# Editing an antibody Fv against a PadR family transcriptional regulator

The target, a PadR family transcriptional regulator from the Terrabacteria group: MPLPPSSAMTELRRGVVEYCVLALLEVEDRYGFDLVRTMSAMGGLVTSQGTVYPLLNRLKESRLVSTSWRPGTGDRARKYYQLTAEGSLALARFRSEWRTFREMVELVLFPAGELR

The starting Fv, numbered sequentially along each chain: VH: QVQLQQSDAELVKPGASVKISCKASGYDFDSGRLHWVKQKPEQGLEWIGYIKPYNGYTKYNEKFKGKATLTADKSSSTAYMQLNSLTSEDSAVYFCKMGADDYWGQGTTLTVSS VL: DIVMTQSQKFMSTSLGNRVSVTCKASQNIALLVAWFQQKPGQSPKTLIYSSDERESGVPDRFTGSGSGTDFTLTINNVQSEDLAEYFCQQYFRRSRTFGGGTKLEIK

Computed backbone of the complex, before any changes:
Amino acid sequence: MPLPPSSAMTELRRGVVEYCVLALLEVEDRYGFDLVRTMSAMGGLVTSQGTVYPLLNRLKESRLVSTSWRPGTGDRARKYYQLTAEGSLALARFRSEWRTFREMVELVLFPAGELR
Amino acid sequence: QVQLQQSDAELVKPGASVKISCKASGYDFDSGRLHWVKQKPEQGLEWIGYIKPYNGYTKYNEKFKGKATLTADKSSSTAYMQLNSLTSEDSAVYFCKMGADDYWGQGTTLTVSS
Amino acid sequence: DIVMTQSQKFMSTSLGNRVSVTCKASQNIALLVAWFQQKPGQSPKTLIYSSDERESGVPDRFTGSGSGTDFTLTINNVQSEDLAEYFCQQYFRRSRTFGGGTKLEIK
């Protein structure tokens, strides 16, 4: 029986997943159902679909994303999420910080890897 | 009722520039992103970039930086793609496309011939 | 760039049959694949997005499946109007890339 994810891994995921959503929105505006499905299909990023909508609400409250209702194909409207200017800046800063953080962590955790 | 109407086919000489238009109707031009795609029969489809019409923000495929320039005019609901320093490799059909709502223009054929 | 590979450039089938068009991504792209149909002389038309979501107005004999790296467009009960080229496209990364296309012939 595999061990459950550590509490450290759970906390790391929680801090990172918001920026994964921002990165997906940098690529294209997306409606909420599409985001939920996409995040769930990326194994290891979320533990349940129920965590994605509260996360989207937090991003909206922090003004990192905005929403709009758009006509979908056919006659139904969909609630789309868009990256804001503030969200773009937050994502750019996170990318830079993450690259530095990841490199240092890997240097410490995997000393043999740095030989290549 | 969403429609993307592109400008007519162009025949141009190498070294020239061309500006292809894409006029939107039936939706709010300021919403979403407008994409441009190149199609050659032997090389398939290539994404060029997008523009957000409401603020003019652009992103480009690295391959097309310096080749293509995307602009938009909100008052006429028209997006433009300028292609510079044309060569025979630029001969293709070019499409505009709404990103999130996936409506395509009819395509504009560009022929670069000496 | 993420390479999208459609290993069969041509496929031939008969009316009423089932045909499957495959597409392989060079890395995990979750569900962020779209399928397009392009008939001769026309612009592409979206059939499927998010791997298995049918666009409005697309007959339900078109279905999509797959996640990660392996994706499939299945056409059940092939009709004469399905004569077209079919492309996959990833939109996981900003630089979207397309598969090379699969031309469906109906004998």
């Amino acid at each position: 029986m595999p061990l459950p994810p550590s509490s450290a891994m759970t906390e790391l995921r929680r801090g990172v997943v918001e920026y994964c959503v921002l990165a997906l929105l940098e690529v294209e505006d997306r409606y909420g159902f599409d985001l939920v499905r996409t995040m769930s299909a990326m194994g290891g990023l979320v533990t349940s679909q129920g965590t994605v909508y509260p996360l989207l609400n937090r991003l909206k409250e922090s003004r990192l994303v905005s929403t709009s209702w758009r006509p979908g194909t056919g006659d139904r409207a969909r609630k789309y999420y868009q990256l804001t200017a503030e969200g773009s800046l937050a994502l750019a800063r996170f990318r830079s910080e993450w690259r530095t953080f990841r490199e240092m962590v890997e240097l410490v955790l995997f000393p043999a890897g740095e030989l290549r | 009722q969403v429609q993307l109407q592109q400008s007519d086919a162009e025949l141009v000489k190498p070294g020239a520039s061309v500006k292809i238009s894409c006029k939107a109707s039936g939706y709010d031009f300021d919403s979403g992103r407008l994409h441009w795609v190149k199609q050659k029969p032997e090389q398939g489809l290539e994404w060029i970039g997008y523009i957000k019409p409401y603020n003019g923000y652009t992103k480009y495929n690295e391959k097309f930086k310096g080749k293509a320039t995307l602009t938009a005019d909100k008052s006429s609901s028209t997006a433009y793609m300028q292609l510079n320093s044309l060569t025979s490799e630029d001969s293709a059909v070019y499409f505009c496309k709404m990103g999130a709502d996936d409506y395509w223009g009819q395509g504009t054929t560009l022929t670069v011939s000496s | 760039d993420i390479v999208m590979t459609q290993s069969q450039k041509f496929m031939s089938t008969s009316l009423g049959n089932r045909v499957s068009v495959t597409c392989k991504a060079s890395q995990n792209i979750a569900l962020l694949v779209a399928w397009f149909q392009q008939k001769p002389g026309q612009s592409p038309k979206t059939l499927i997005y998010s791997s298995d979501e049918r666009e409005s107005g697309v007959p339900d004999r078109f279905t999509g499946s797959g996640s990660g790296t392996d994706f499939t467009l299945t056409i059940n009960n092939v009709q004469s109007e399905d004569l077209a080229e079919y492309f996959c496209q990833q939109y996981f990364r900003r630089s979207r890339t397309f598969g090379g296309g699969t031309k469906l012939e109906i004998k």

Every structure and effect described here comes from computer prediction, and none has been measured.

## 1. VL R96→M

Would the VL R96→M variant be a stronger or a weaker candidate for binding the target? Neither; it is predicted to be about equivalent to the starting design, which remains the reference.

VL R96, in CDR-L3, forms a salt bridge with the target's E28, lies against V27 and hydrogen bonds to its backbone. Methionine keeps only a nonpolar contact with E28. Elsewhere, VL E55 gains a salt bridge to the target's R78. Either such shifts compensate, or the charge at VL 96 matters less than it appears to.

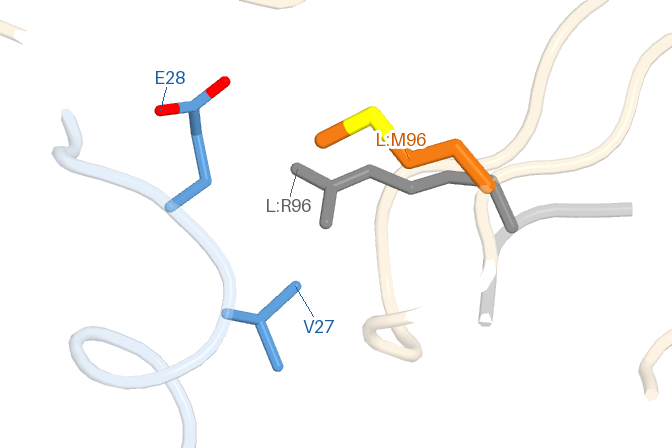
VL R96→M beside the target's V27 and E28, with the old side chain in gray, the new one in orange and target residues in blue. The close-ups each come from a single predicted structure, whose polar contacts are dashed; the discussion ignores those that don't recur across predictions.

## 2. VL Y91→W

True or false: VL Y91→W strengthens predicted binding. False; it is essentially unchanged, and the reference stays.

VL Y91, in CDR-L3, rests against the target's R30 and hydrogen bonds to it through its own backbone. Tryptophan preserves this arrangement and also reaches the target's E28. The larger ring fits, but the extra surface brings no evident benefit.

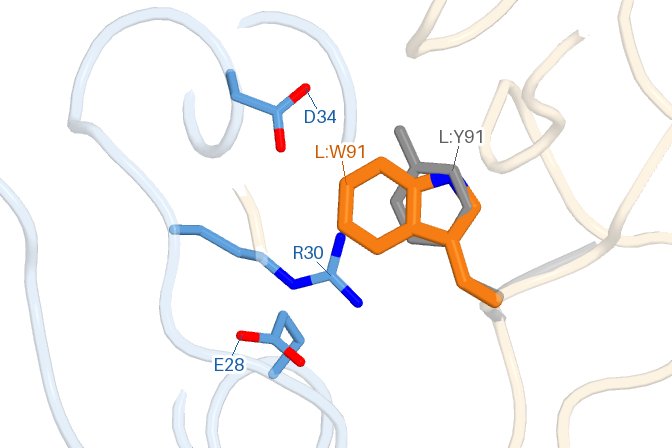
VL Y91→W with the target's E28, R30 and D34.

## 3. VL D52→Y/R96→Y

Is VL D52→Y/R96→Y harmful or helpful? Harmful, according to the prediction, so the pair is dropped.

In CDR-L2, VL D52 makes a salt bridge with the target's R37. Tyrosine still touches and hydrogen bonds to R37, but offers no opposite charge. VL Y96 likewise swaps the salt bridge to the target's E28 for a hydrogen bond, and lets go of V27. Since methionine was tolerated at VL 96, losing that charge is an unlikely explanation by itself. The lost acid at VL 52 or the bulk of either ring could be responsible.

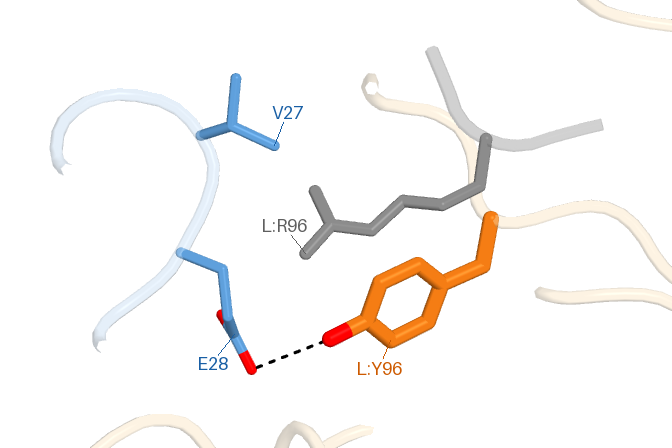
VL R96→Y with the target's V27 and E28.

## 4. VH G32→E, VL R94→Q

Does VH G32→E/VL R94→Q improve, impair or maintain predicted binding? It likely maintains it, and neither edit is kept.

VH G32, in CDR-H1, only grazes the target, whereas glutamate forms a salt bridge with the target's R70. In CDR-L3, VL 94 gives up its salt bridge to the target's E26. The glutamine instead lies along E26 and V27 and hydrogen bonds to the E26 backbone. The gain and loss may cancel, or both may be minor.

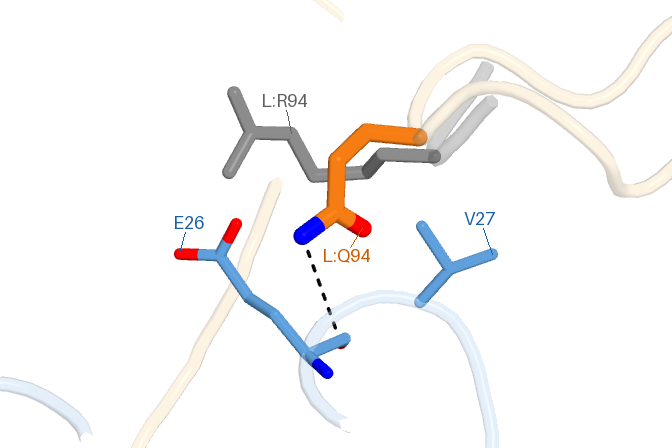
VL R94→Q with the target's E26 and V27.

## 5. VH A100→L/Y103→N

Would VH A100→L/Y103→N make a stronger or a weaker candidate? Neither; the computed result is about the same, and the reference holds.

Both positions lie in CDR-H3. VH A100 touches the target's Y80 and makes a backbone hydrogen bond to E28, while leucine simply leans on E28. VH Y103 only brushes the target's T73, and asparagine has no lasting contact, so there is probably little to lose there.

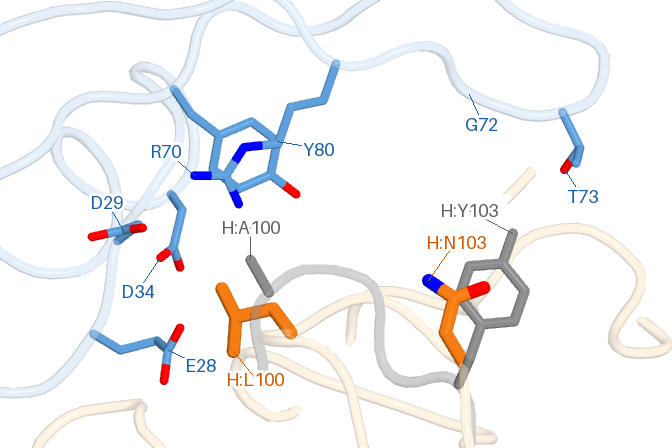
VH A100→L/Y103→N with the target's E28, D29, D34, R70, G72, T73 and Y80.

## 6. VL L31→G/S50→D

True or false: VL L31→G/S50→D strengthens predicted binding. False; it gets far weaker, and the variant is discarded.

In the reference, VL L31 of CDR-L1 covers the target's R37 and A41. VL S50 of CDR-L2 hydrogen bonds to the target's D34 and, through its backbone, to R37. The variant cannot be placed on the target with any confidence, so there are no new contacts to read. Glycine removes a hydrophobic side chain, and aspartate would put a negative charge beside D34. Either could plausibly undo the fit against this helix.

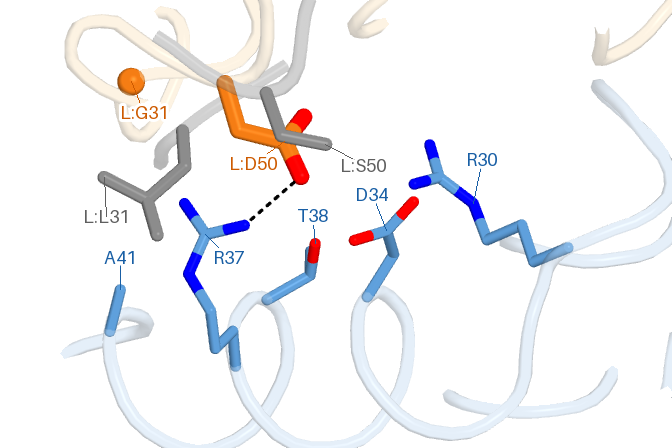
VL L31→G/S50→D with the target's R30, D34, R37, T38 and A41.

## 7. VH S31→D/D101→E

Is VH S31→D/D101→E harmful or helpful? Helpful, the prediction suggests, and this variant becomes the reference.

Both original residues sit at the margin of contact. In CDR-H1, aspartate at VH 31 now settles against the target's R70, a natural partner for an acid. In CDR-H3, glutamate at VH 101 is one carbon longer than the aspartate it replaces and reaches a hydrogen bond with the target's Y80. Both edits engage the target's strands, and their contributions cannot be separated.

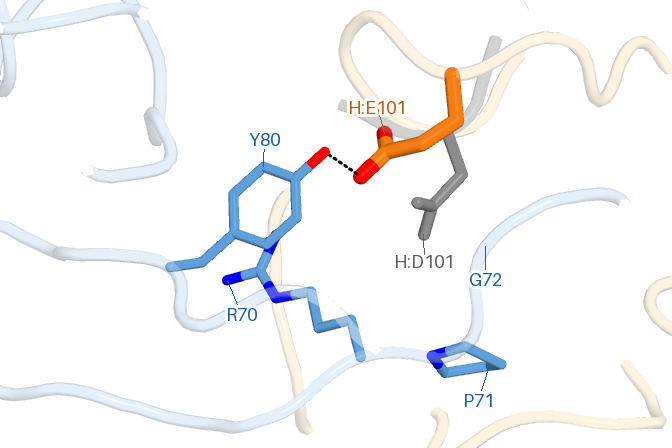
VH D101→E with the target's R70, P71, G72 and Y80.

## 8. VL R94→L

Does VL R94→L improve, impair or maintain predicted binding? It likely improves it, and the edit joins the reference.

In the current reference, VL R94 no longer holds its salt bridge and only skims the target's E26 and V27. Leucine sits against V27, a good hydrophobic match. Meanwhile, in CDR-H2, VH K59 forms a salt bridge with the target's E26 and VH K52 hydrogen bonds to the backbone of L83, although VL Y49 and S56 lose hydrogen bonds. This single edit earns the credit, perhaps partly by leaving E26 free for VH K59.

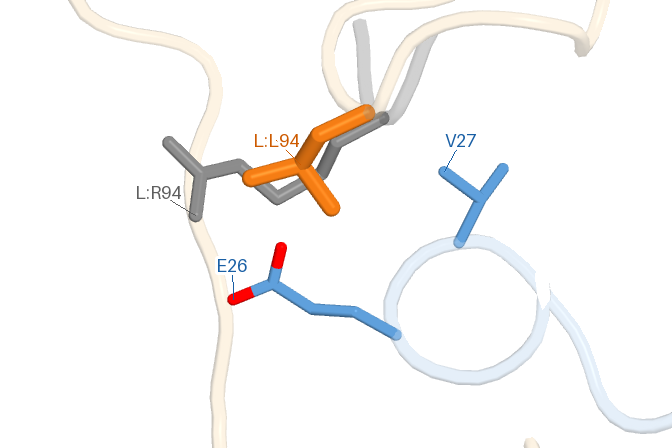
VL R94→L with the target's E26 and V27.

## 9. VL L32→S/R96→K

Would VL L32→S/R96→K make a stronger or a weaker candidate? Stronger, by prediction, and both edits carry forward into the reference.

VL L32, in CDR-L1, lies against the target's R30 and T38. The smaller serine hydrogen bonds to R30 instead. Lysine at VL 96 keeps the salt bridge to the target's E28 and trades the hydrogen bond to the V27 backbone for close contact with that residue. Farther away, VH D31 gains a hydrogen bond to the target's S68, and VH A100 regains contact with Y80. The smaller side chains may let the whole Fv seat better, but neither edit is tested alone.

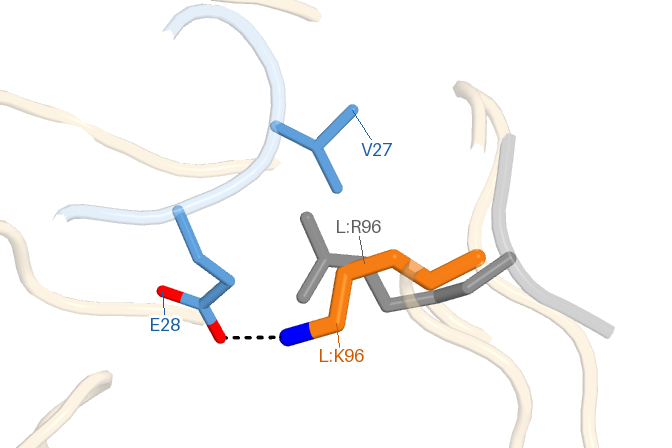
VL R96→K with the target's V27 and E28.

## 10. VL L31→I

True or false: VL L31→I strengthens predicted binding. False; it stays about level, and leucine is retained.

Isoleucine keeps the contact with the target's R37 but shifts from A41 to T38, which VL A30 now touches too. Either hydrophobic shape seems able to cover this stretch of helix.

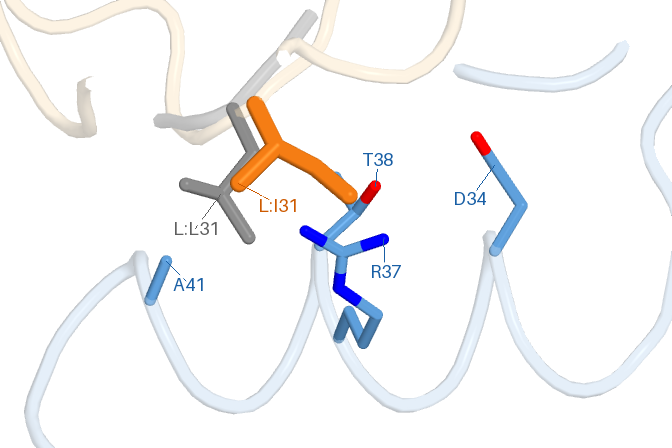
VL L31→I with the target's D34, R37, T38 and A41.

## 11. VL K96→Q

Is VL K96→Q harmful or helpful? Neither, as modelled, so the reference keeps its lysine.

Glutamine replaces the salt bridge to the target's E28 with a hydrogen bond, stays against V27 and adds a hydrogen bond to its backbone. Together with the methionine result, this suggests that a flexible side chain at VL 96 can serve without a positive charge.

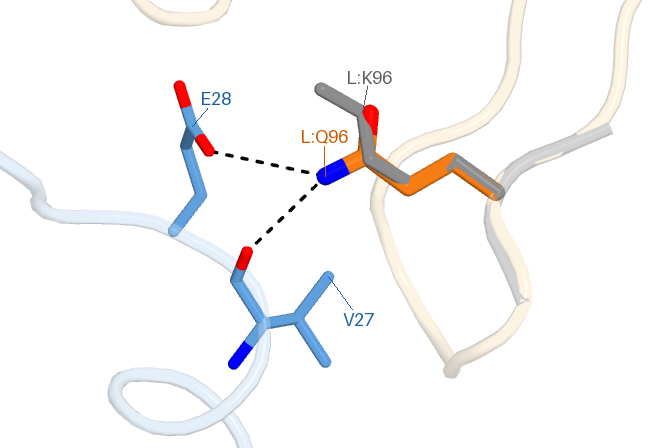
VL K96→Q with the target's V27 and E28.

## 12. VL S32→G/E55→L

Does VL S32→G/E55→L improve, impair or maintain predicted binding? It likely impairs it, and the reference is unchanged.

Glycine at VL 32 loses serine's hydrogen bond to the target's R30 and makes no stable contact in its place. VL 55, in CDR-L2, only skirts the target's T73 as either glutamate or leucine. The framework residue VL Y49 also loses its hydrogen bond to the target's R78. Losing the hold on R30 is the most direct explanation, though removing an acid near R78 may contribute.

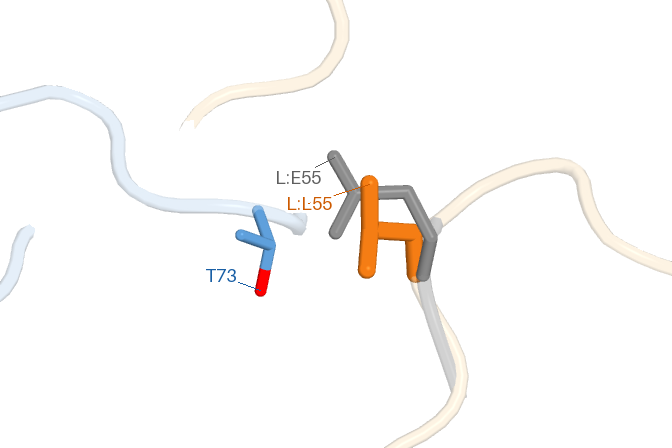
VL E55→L with the target's T73.

## 13. VH A100→L, VL L31→I

Would VH A100→L/VL L31→I make a stronger or a weaker candidate? Neither; it is predicted to match the reference, which stays.

Leucine at VH 100 leaves the target's Y80 for E28 and Y31, with a backbone hydrogen bond to E28. VL I31 again moves from the target's A41 to T38. However, VH D31 loses its salt bridge to the target's R70 and its hydrogen bond to S68, touching those residues in other ways. The larger side chain seems to redistribute contacts without a net gain.

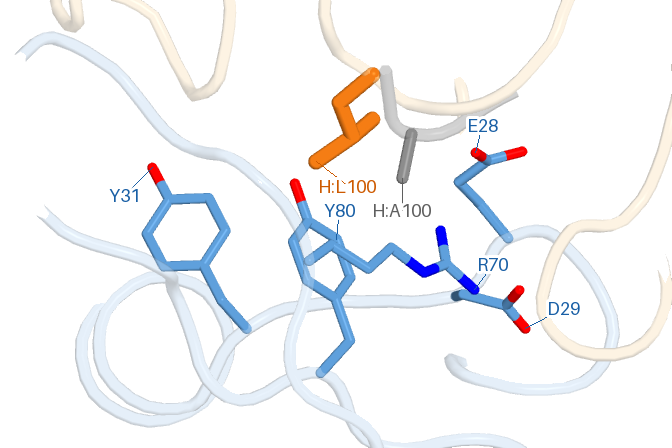
VH A100→L with the target's E28, D29, Y31, R70 and Y80.

## 14. VH K52→R, VL L31→I

True or false: VH K52→R/VL L31→I strengthens predicted binding. False; it hardly moves, and neither edit is adopted.

Arginine at VH 52 loses lysine's hydrogen bond to the backbone of the target's L83, and VH A100 slips off Y80. VL I31 lies against the target's R37 and T38 as before. Since that edit is neutral alone, the bond to L83 appears dispensable.

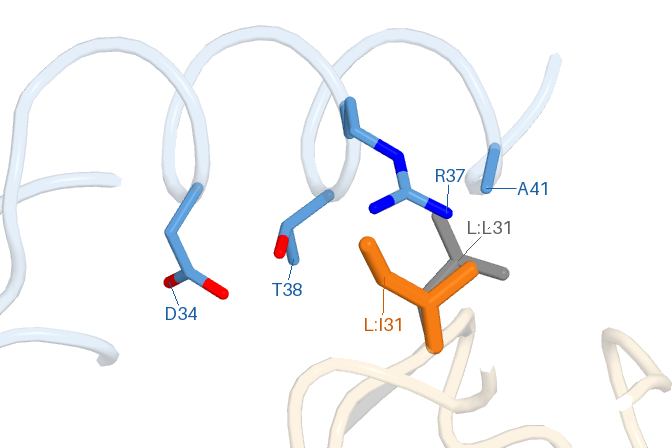
VL L31→I with the target's D34, R37, T38 and A41.

## 15. VL E53→K/L94→I

Is VL E53→K/L94→I harmful or helpful? Harmful, the model indicates, so the reference stands.

VL E53, in CDR-L2, forms a salt bridge with the target's R37. Lysine lies against F33 and R37, bringing like charges together. Isoleucine at VL 94 keeps leucine's contacts with the target's E26 and V27. Across the interface, VH D31 loses its salt bridge to the target's R70 while VH E101 gains one. The charge reversal is the likelier cause, although it is not isolated.

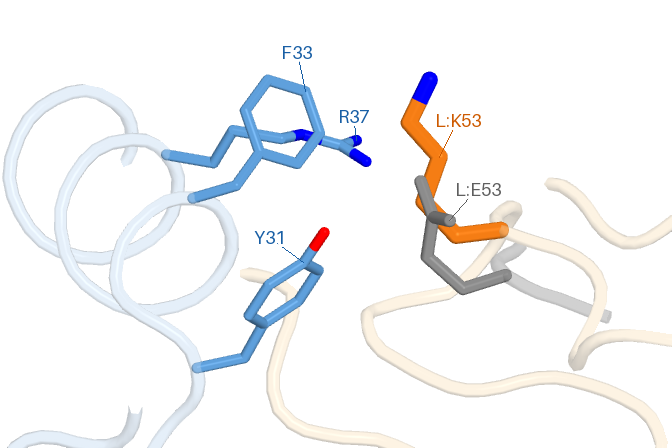
VL E53→K with the target's Y31, F33 and R37.

## 16. VH K52→R/A100→L

Does VH K52→R/A100→L improve, impair or maintain predicted binding? It likely maintains it, leaving the reference in place.

This time VH R52 exchanges the hydrogen bond to the target's L83 for a salt bridge with D29. VH L100 again engages the target's E28 and Y31, and VH D31 again loses its salt bridge to R70 and its hydrogen bond to S68. New contacts seem to be offset by lost ones.

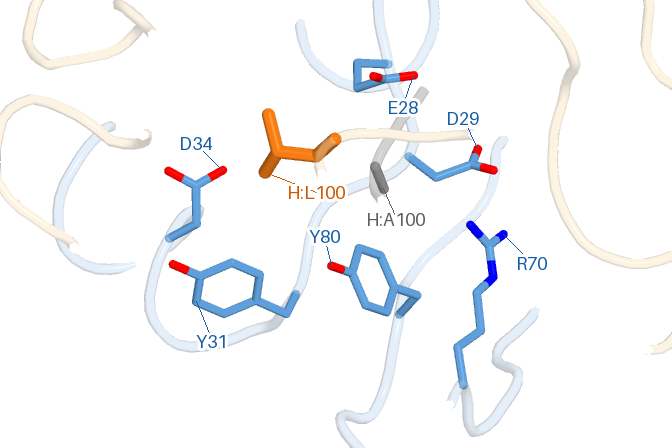
VH A100→L with the target's E28, D29, Y31, D34, R70 and Y80.

## 17. VH G32→E, VL S32→H

Would VH G32→E/VL S32→H make a stronger or a weaker candidate? Far weaker, in the prediction, and it is set aside.

VH E32 forms a salt bridge with the target's R70, but sits close to the like-charged D29, and VH D31 loses its hold on R70 and S68. VL H32 touches and hydrogen bonds to the target's R30 and T38, which looks favorable, so its contacts do not explain the drop. VH G32→E was tolerated in variant 4, before VH 31 became acidic. Crowded negative charges may therefore be to blame, though strain from the histidine cannot be excluded.

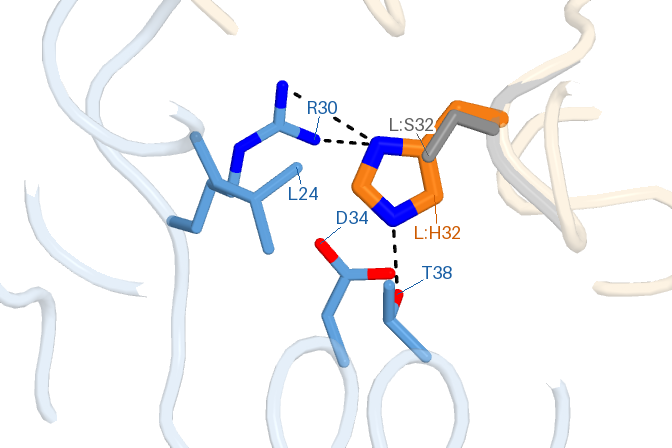
VL S32→H with the target's L24, R30, D34 and T38.

## What this target wants

The best design is variant 9, which carries VH S31→D/D101→E and VL L32→S/R94→L/R96→K. It is predicted to bind far better than the starting design, with a confidently modelled interface.

Its sequence: VH: QVQLQQSDAELVKPGASVKISCKASGYDFDDGRLHWVKQKPEQGLEWIGYIKPYNGYTKYNEKFKGKATLTADKSSSTAYMQLNSLTSEDSAVYFCKMGAEDYWGQGTTLTVSS VL: DIVMTQSQKFMSTSLGNRVSVTCKASQNIALSVAWFQQKPGQSPKTLIYSSDERESGVPDRFTGSGSGTDFTLTINNVQSEDLAEYFCQQYFRLSKTFGGGTKLEIK

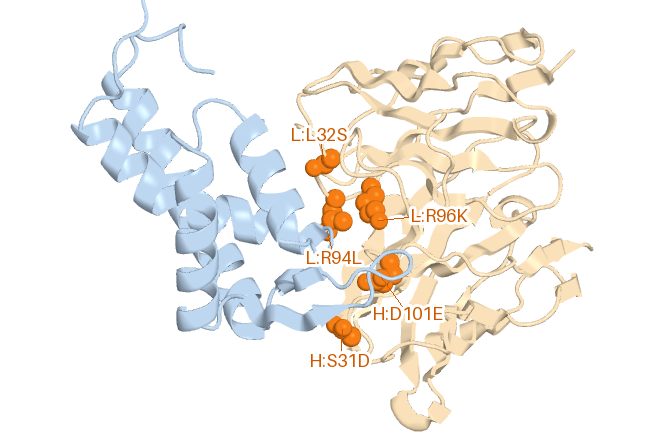
The whole final complex, with the target in pale blue, the binder in pale orange and side chains that differ from the start as orange spheres.

Along the target's helix from D34 to A41, the predictions favor acids at VL 52 and 53 facing R37, serine at VL 50 facing D34, and leucine or isoleucine at VL 31. For the target's R30, they favor an aromatic residue at VL 91 and a small hydrogen-bonding one at VL 32.

The target's acidic stretch from E26 to D29 is held by VH R33, H35, Y50 and K59, none of which is varied here. Beside them, leucine at VL 94 covers the target's V27 and is the only edit shown to help on its own. VL 96 accepts several flexible side chains, charged or not. On the target's strands, the favored design places VH D31 against S68 and R70, with its companion edit, VH E101, near Y80.

The predictions argue against removing or reversing the negative charge opposite the target's R37, putting an acid opposite D34, cutting VL 31 or 32 back to glycine, and combining a second acid beside VH D31 with histidine at VL 32. Each warning comes from paired edits, so the individual blame is inferred. Extra bulk at VL 91 or VH 100 is tolerated but brings no predicted gain.